# Tuning a nanobody against a DUF3168 protein

The starting design is a 117-residue nanobody that sits on a mostly helical patch of a DUF3168 domain-containing protein from Actinomycetes. Every verdict on binding here is computed from a structure that is itself predicted; nothing is measured.

Target: MRPPDIKQQLLAHLADILAVPAYSTRPDGPDAPVRFVRVTATGGDGRHSRVAYTVQLTIDSYAESTGRAARLAMDVDEAMHALPATPLPVTTPVTGTAPAESPDPDTTQARYTATYQLPTIIQ

Starting nanobody: QVQLQESGGGLVQAGGSLRLSCKASGIIFSNYFMTWYRQAPGKERELVALITTSGLTYTVDSVKGRFTISRDNVQNTVYLEMNNLKPEDTAVYYCNAMDAYTDEQYWGQGTQVTVSS

Predicted complex (target, then binder):
């Protein structure tokens, strides 16, 4: 039995609740949006039991300015902590770091970053 | 000590509208994610809509565009505006409050919504 693809489910969910595009990789090119979120799998504890494991995800919030990126990151934080009330296979407790200003190292785009631990259900 | 009191249910014809309310007492309301669930006879309770402490909303696909969740942190009340009601919306509707920090949950007693054809 494979673990559910929580990252793909989360991308769809975040795009819905935040009303911004959500990506696995940073978009580029002339038509790339300025305001979006990026979700990266950055580890986890792996499988704890037949029915549970923890996924670590880093969420980057990009926007037109650092102030707007901070506001988007706070909305992301709210959405992440609300996950156990949604149909996604995430249980309590969701934990994470405080969103922190972290301009994109390659493009210098305004960005805030936070990392979350998501307890998830395999079955 | 903690109480969630739903109101606004009733009988309505298909295509009609209702507004459900859930008044909370005994909690610091602004610290709670508020959710509406529903349970039809013979079915499992299902999520309808959620609103976070900052006002982000999530609505399930089956009612998206017809139902709107909102909150009033001054009146300690969460609302569900239900429009274009269909017979399949017939259920007991429950209010739920989840503490955004501790995940502690409270439930209301439910209010019946019946949509006739």
């Amino acid at each position: 039995m494979r673990p559910p693809d929580i990252k793909q489910q989360l991308l769809a969910h975040l795009a819905d609740i935040l009303a911004v595009p959500a990506y696995s990789t940073r978009p580029d090119g002339p038509d790339a949006p300025v305001r979006f979120v990026r979700v990266t799998a950055t580890g986890g504890d792996g499988r704890h039991s037949r029915v549970a494991y923890t996924v670590q995800l880093t969420i980057d919030s990009y926007a037109e300015s650092t102030g707007r990126a901070a506001r988007l990151a706070m909305d992301v934080d709210e959405a992440m902590h609300a996950l156990p009330a949604t149909p996604l296979p995430v249980t309590t407790p969701v934990t994470g770091t405080a969103p922190a200003e972290s301009p994109d190292p390659d493009t210098t785009q305004a960005r805030y970053t936070a990392t979350y631990q998501l307890p998830t259900i395999i079955q | 000590q903690v109480q969630l009191q739903e109101s606004g249910g009733g009988l309505v014809q298909a295509g009609g509208s209702l507004r459900l309310s859930c008044k909370a007492s005994g909690i610091i309301f602004s610290n709670y994610f508020m959710t509406w669930y529903r349970q039809a006879p013979g079915k499992e309770r299902e999520l309808v809509a959620l609103i976070t402490t900052s006002g982000l909303t999530y609505t399930v696909d089956s009612v998206k565009g017809r139902f709107t969740i909102s909150r009033d942190n001054v009146q300690n009340t969460v609302y569900l505006e239900m429009n274009n009601l269909k017979p399949e919306d017939t259920a007991v509707y429950y209010c739920n409050a989840m503490d955004a920090y501790t995940d502690e949950q409270y439930w209301g007693q439910g209010t019946q919504v019946t949509v006739s054809s």

Numbering runs sequentially along each chain, and all substitutions are in the nanobody. Its CDR2 makes most of the contacts: Thr52, Thr53 and Ser54 hydrogen-bond to target Glu78, while Leu56 and Tyr58 rest against target Ile17. Phe33 in CDR1 covers target His81 and Ala82, and framework Lys64 forms a salt bridge with target Asp16. This is the first working design, against which variants are compared until one replaces it.

## p.Tyr58His + p.Met98Tyr

Q: What does a smaller ring in CDR2 do alongside a new ring in CDR3?

A: The model finds this variant far less likely to bind and cannot place it confidently. Tyr58 lies against target His13, Ile17 and Pro87, whereas Met98 only grazes the target. Histidine may cover that patch poorly, or tyrosine may crowd position 98.

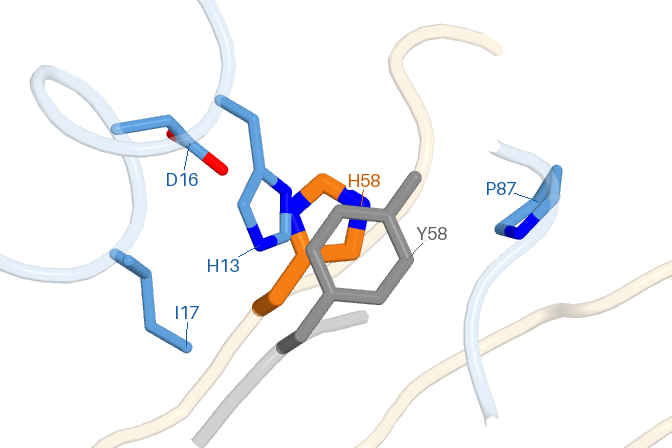
The p.Tyr58His site with target His13, Asp16, Ile17 and Pro87; close-ups show old side chains in gray, new ones in orange and target residues in blue. Only one of the repeated predictions is pictured each time, with dashes for its possible hydrogen bonds; the text counts only contacts that most of the models share.

## p.Asp103His

Q: How does histidine compare with aspartate in CDR3?

A: Binding becomes more likely, by the model. Asp103 packs only against target Thr92. His103 keeps that contact, adds target Pro93 and Val94, and hydrogen-bonds to target His81 and the Val94 backbone. A ring that both packs and hydrogen-bonds plausibly suits this spot. The working design adopts it.

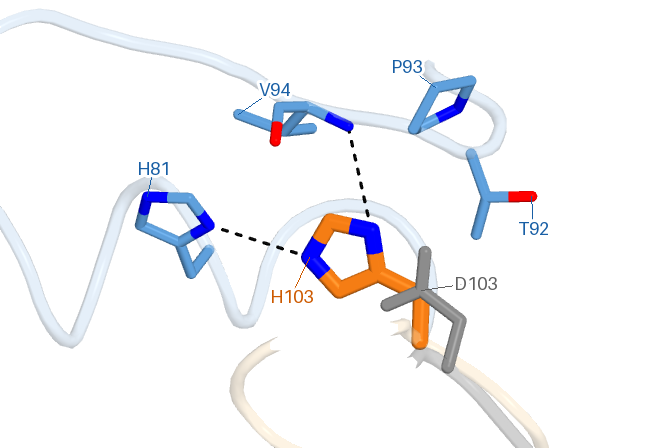
The p.Asp103His site with target His81, Thr92, Pro93 and Val94.

## p.Leu50Gln + p.Leu56Lys

Q: What if two CDR2 leucines turn polar?

A: Predicted binding is much less likely, with no reliable pose. Leu50 touches target Ala82, and Leu56 touches target Ile17 and Asp75. Losing nonpolar cover may outweigh any attraction between lysine and Asp75.

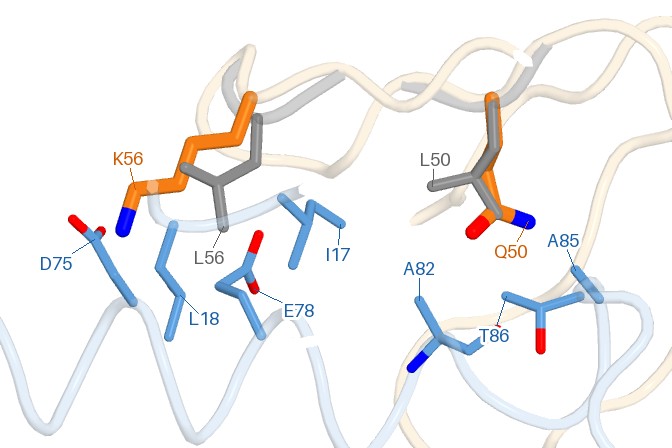
The p.Leu50Gln + p.Leu56Lys variant laid onto the earlier pose, near target Ile17, Asp75 and Ala82.

## p.Phe33Thr + p.Thr52Lys

Q: How does a smaller residue 33 combine with a positive residue 52?

A: The pair is far less likely to bind, and the model settles on no position for it. Phe33 covers target Glu78, His81 and Ala82, while Thr52 hydrogen-bonds to Glu78. Lysine complements the acid's charge but may be too long here; either substitution could be responsible.

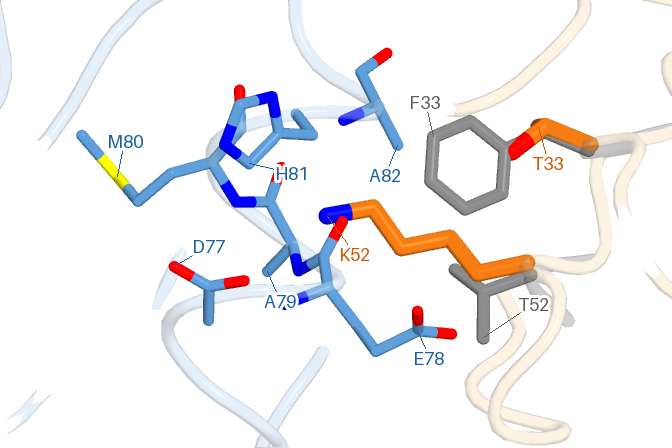
The p.Phe33Thr + p.Thr52Lys variant laid onto the earlier pose, near target Glu78, His81 and Ala82.

## p.Phe33Ile + p.Thr57Lys

Q: What about isoleucine at 33 and lysine at 57?

A: The model rates this variant more likely to bind, and both substitutions enter the working design. Ile33 keeps only the contact with target Glu78, and residue 57 skims target Ile17 as before. Nearby, Thr53 gains packing on Glu78 and Ser54 gains a hydrogen bond to target Asp75, although Tyr37 loses one to the backbone of target Ala85. The smaller residue 33 may let CDR2 seat differently.

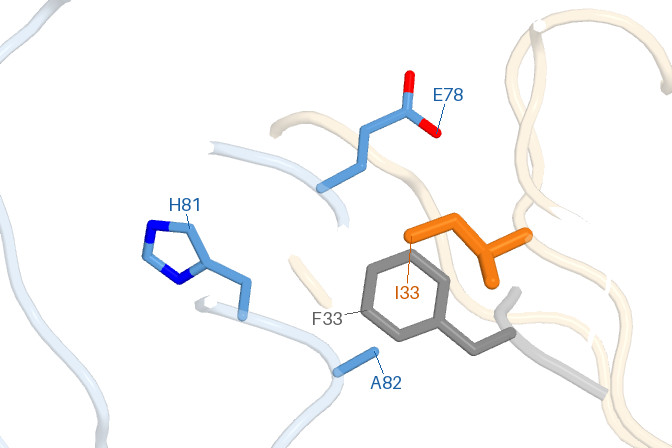
The p.Phe33Ile site with target Glu78, His81 and Ala82.

## p.Ile33Phe

Q: What happens when phenylalanine returns and Lys57 stays?

A: The predicted chance of binding falls. The pose shifts, taking residue 33 from target Glu78 to target Ala52 and Thr91, and Ser54 loses its bond to target Asp75. This isolates position 33: in this background, isoleucine is favored and stays.

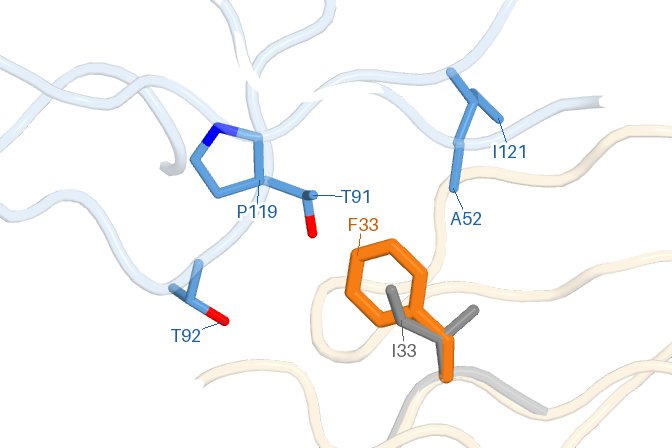
The p.Ile33Phe site with the old binder laid onto the new pose, near target Ala52 and Thr91.

## p.Leu56Lys + p.His103Asn

Q: How does lysine at 56 fare with an amide at 103?

A: This variant is much less likely to bind, by the model, and its placement is uncertain. In the working design, Leu56 packs against target Leu18 and Asp75, and His103 against target His81. Removing a leucine and a ring together may weaken both contact sites.

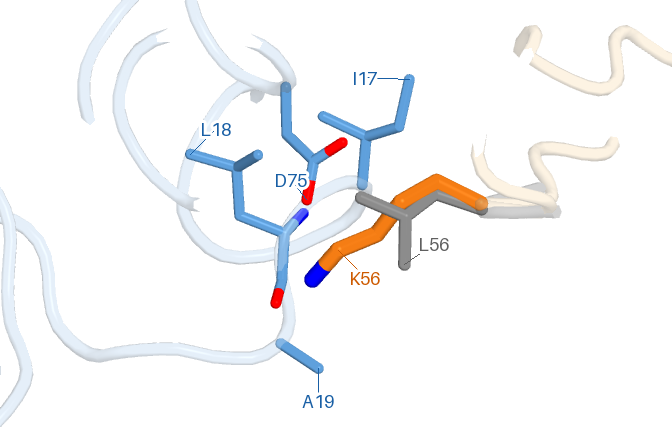
The p.Leu56Lys site laid onto the earlier pose, near target Ile17, Leu18 and Asp75.

## p.Thr52Lys + p.Thr53Arg

Q: What do two positive charges in CDR2 do?

A: They leave the nanobody far less likely to bind in the prediction, without a trustworthy pose. Both threonines pack against target Glu78, and Thr53 hydrogen-bonds to it through backbone and side chain. Opposite charge apparently cannot replace that close fit.

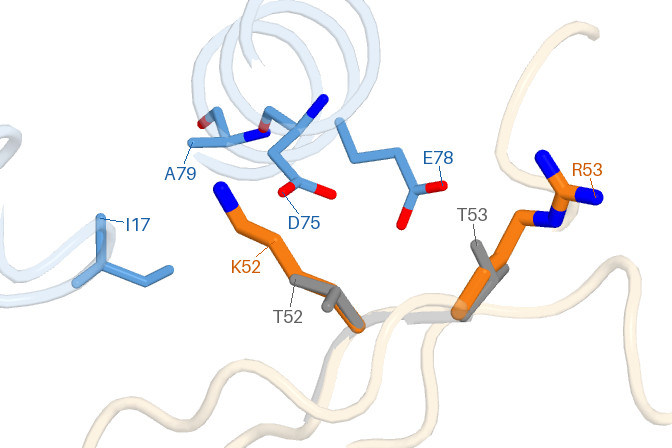
The p.Thr52Lys + p.Thr53Arg variant laid onto the earlier pose, near target Asp75 and Glu78.

## p.Leu50Trp + p.Lys57Tyr

Q: What comes of aromatic rings at 50 and 57?

A: Binding is less likely, by the model. Leu50 only brushes target Ile17 and Ala82; Trp50 packs against both and hydrogen-bonds to the backbone of target Ala85. Residue 57 stays marginal. However, Lys64 loses its salt bridge to target Asp16, and Met98 leaves Ala82, so the local gains may cost more elsewhere.

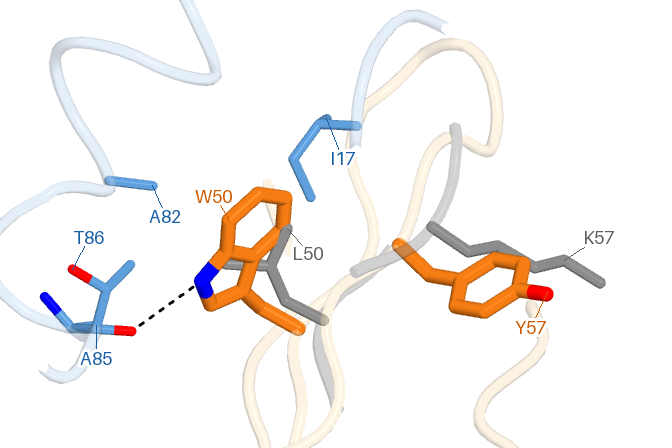
The p.Leu50Trp + p.Lys57Tyr sites with target Ile17, Ala82, Ala85 and Thr86.

## p.Leu50Asn + p.Lys57Asn

Q: And asparagine at the same two positions?

A: The modelled likelihood of binding drops sharply, and no dependable pose emerges. Both original residues touch the target only lightly, so contacts do not explain the result.

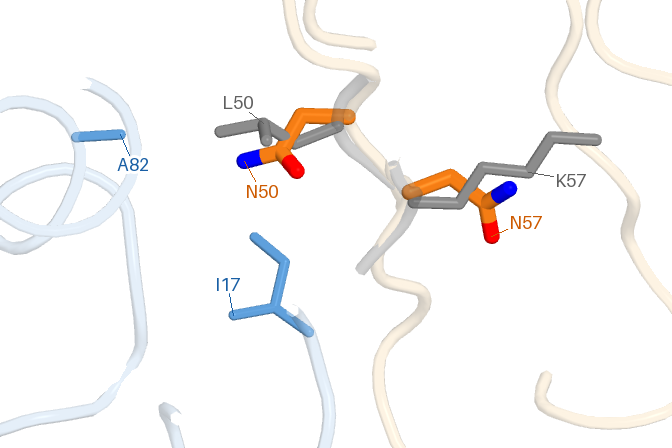
The p.Leu50Asn + p.Lys57Asn variant laid onto the earlier pose, near target Ile17 and Ala82.

## p.Ile33Pro + p.Ser54Glu

Q: How do proline in CDR1 and glutamate in CDR2 fare?

A: The model judges binding far less likely. The pose moves, Pro33 hardly reaches target Glu78, and Glu54 lacks serine's hydrogen bond to target Asp75. A negative charge beside two target acids is probably repelled, though proline may also disturb its loop.

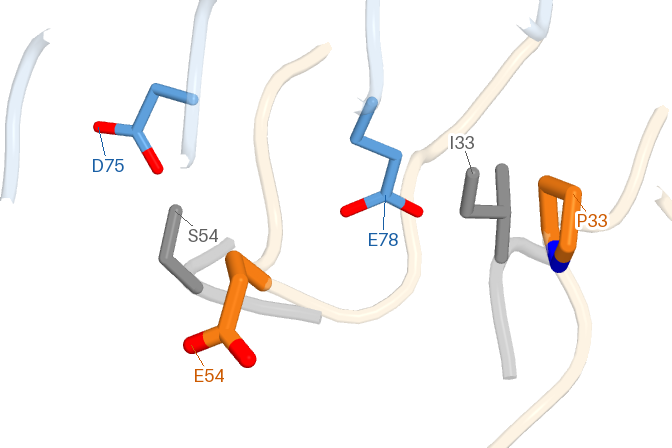
The p.Ile33Pro + p.Ser54Glu sites with target Asp75 and Glu78.

## p.Thr53Leu

Q: What if residue 53 alone becomes leucine?

A: That makes binding much less likely, by the model, which finds no convincing pose. Leucine is bulkier and lacks the hydroxyl that Thr53 offers target Glu78. This single substitution suggests that the position needs a small hydrogen-bond donor.

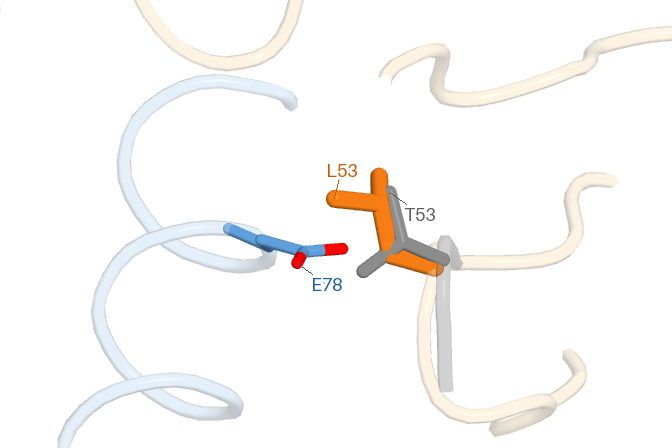
The p.Thr53Leu variant laid onto the earlier pose, beside target Glu78.

## p.Ile33Val + p.Ser54Ala

Q: What does trimming one heavy atom from each of two residues do?

A: The variant is predicted to be far less likely to bind. Val33 leaves target Glu78 and just grazes target Ala82 and Ala85. Ala54 packs against Glu78 but has no hydroxyl for target Asp75. Either loss could matter.

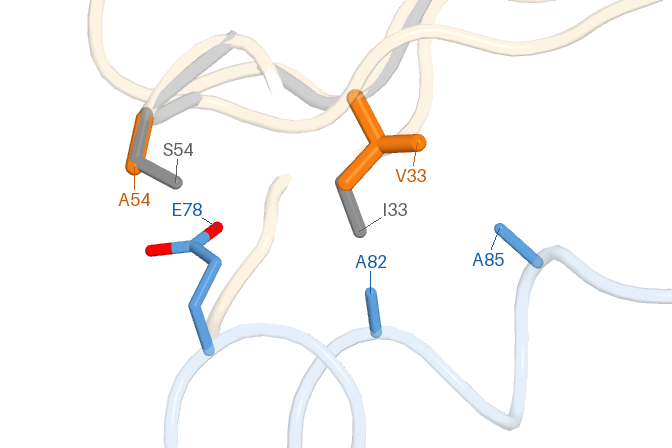
The p.Ile33Val + p.Ser54Ala sites with the old binder laid onto the new pose, near target Glu78, Ala82 and Ala85.

## p.Lys57Thr + p.Ala100Ser

Q: What follows from restoring Thr57 and adding serine in CDR3?

A: By the model, the nanobody is more likely to bind, and this becomes the working design. Residue 57 still skims target Ile17, and residue 100 still packs against target Glu78. A hydroxyl could suit that acid, but the unchanged contacts reveal neither the reason nor which substitution helps.

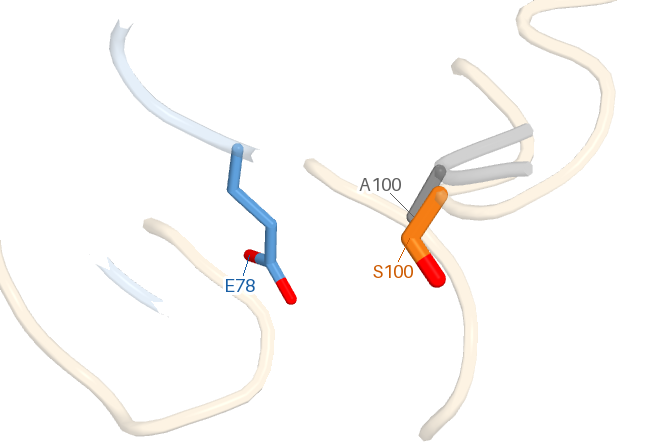
The p.Ala100Ser site beside target Glu78.

## p.Leu56Lys

Q: What does lysine at 56 do by itself?

A: It lowers the modelled likelihood of binding, though less than the pairs containing it did. Lys56 still packs against target Asp75 but trades target Leu18 for Ile17, and forms no salt bridge. Leucine probably suits these nonpolar neighbors better.

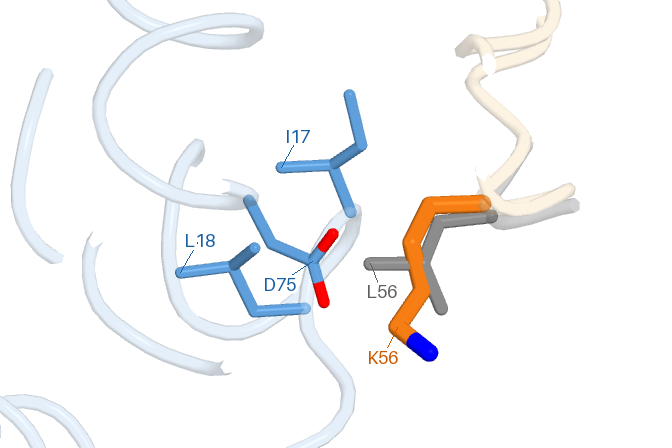
The p.Leu56Lys site with target Ile17, Leu18 and Asp75.

## p.Ile33Leu + p.Thr52Ser

Q: How do two conservative swaps compare?

A: Together they are less likely to bind, by the model. Leu33 still packs against target Glu78, and residue 52 remains in light contact. His103 gains a hydrogen bond to target His81, but Tyr58 loses target Thr86 and Val60 loses target Pro87, perhaps loosening that edge.

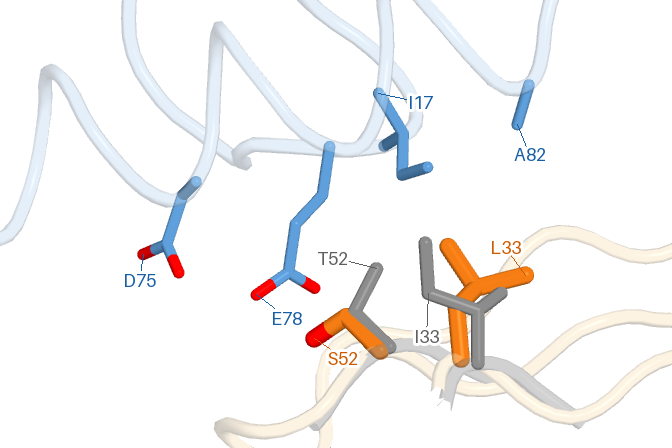
The p.Ile33Leu + p.Thr52Ser sites with target Ile17, Asp75, Glu78 and Ala82.

## What this target wants

The best design overall is p.Phe33Ile + p.Ala100Ser + p.Asp103His. The model places it confidently and finds it far more likely to bind than the starting nanobody.

Final nanobody: QVQLQESGGGLVQAGGSLRLSCKASGIIFSNYIMTWYRQAPGKERELVALITTSGLTYTVDSVKGRFTISRDNVQNTVYLEMNNLKPEDTAVYYCNAMDSYTHEQYWGQGTQVTVSS

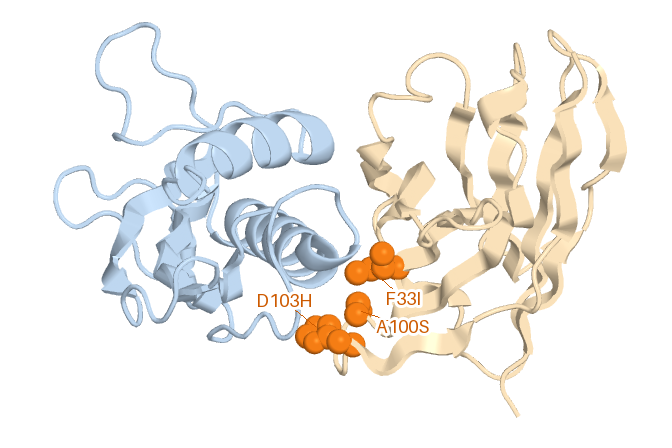
The final complex, with the target pale blue, the nanobody pale orange and side chains that differ from the start as orange spheres.

The predictions favor small hydroxyl side chains facing the target's acids: Thr53 bonding to target Glu78, and Ser54 to target Asp75. Ile33 and Ser100 also pack against Glu78. Around this center, they favor Leu56 against target Leu18 and His103 against target His81. The design also retains Tyr58 across target His13, Ile17, Thr86 and Pro87, and the salt bridge from Lys64 to target Asp16.

The clearest things to avoid, each tested singly, are phenylalanine at 33, leucine at 53 and lysine at 56. Paired substitutions also caution against long positive side chains at 52 and 53, an acid or alanine at 54, and polar or bulky replacements for Leu50. On this surface, the predictions appear to reward close fit over added charge or bulk.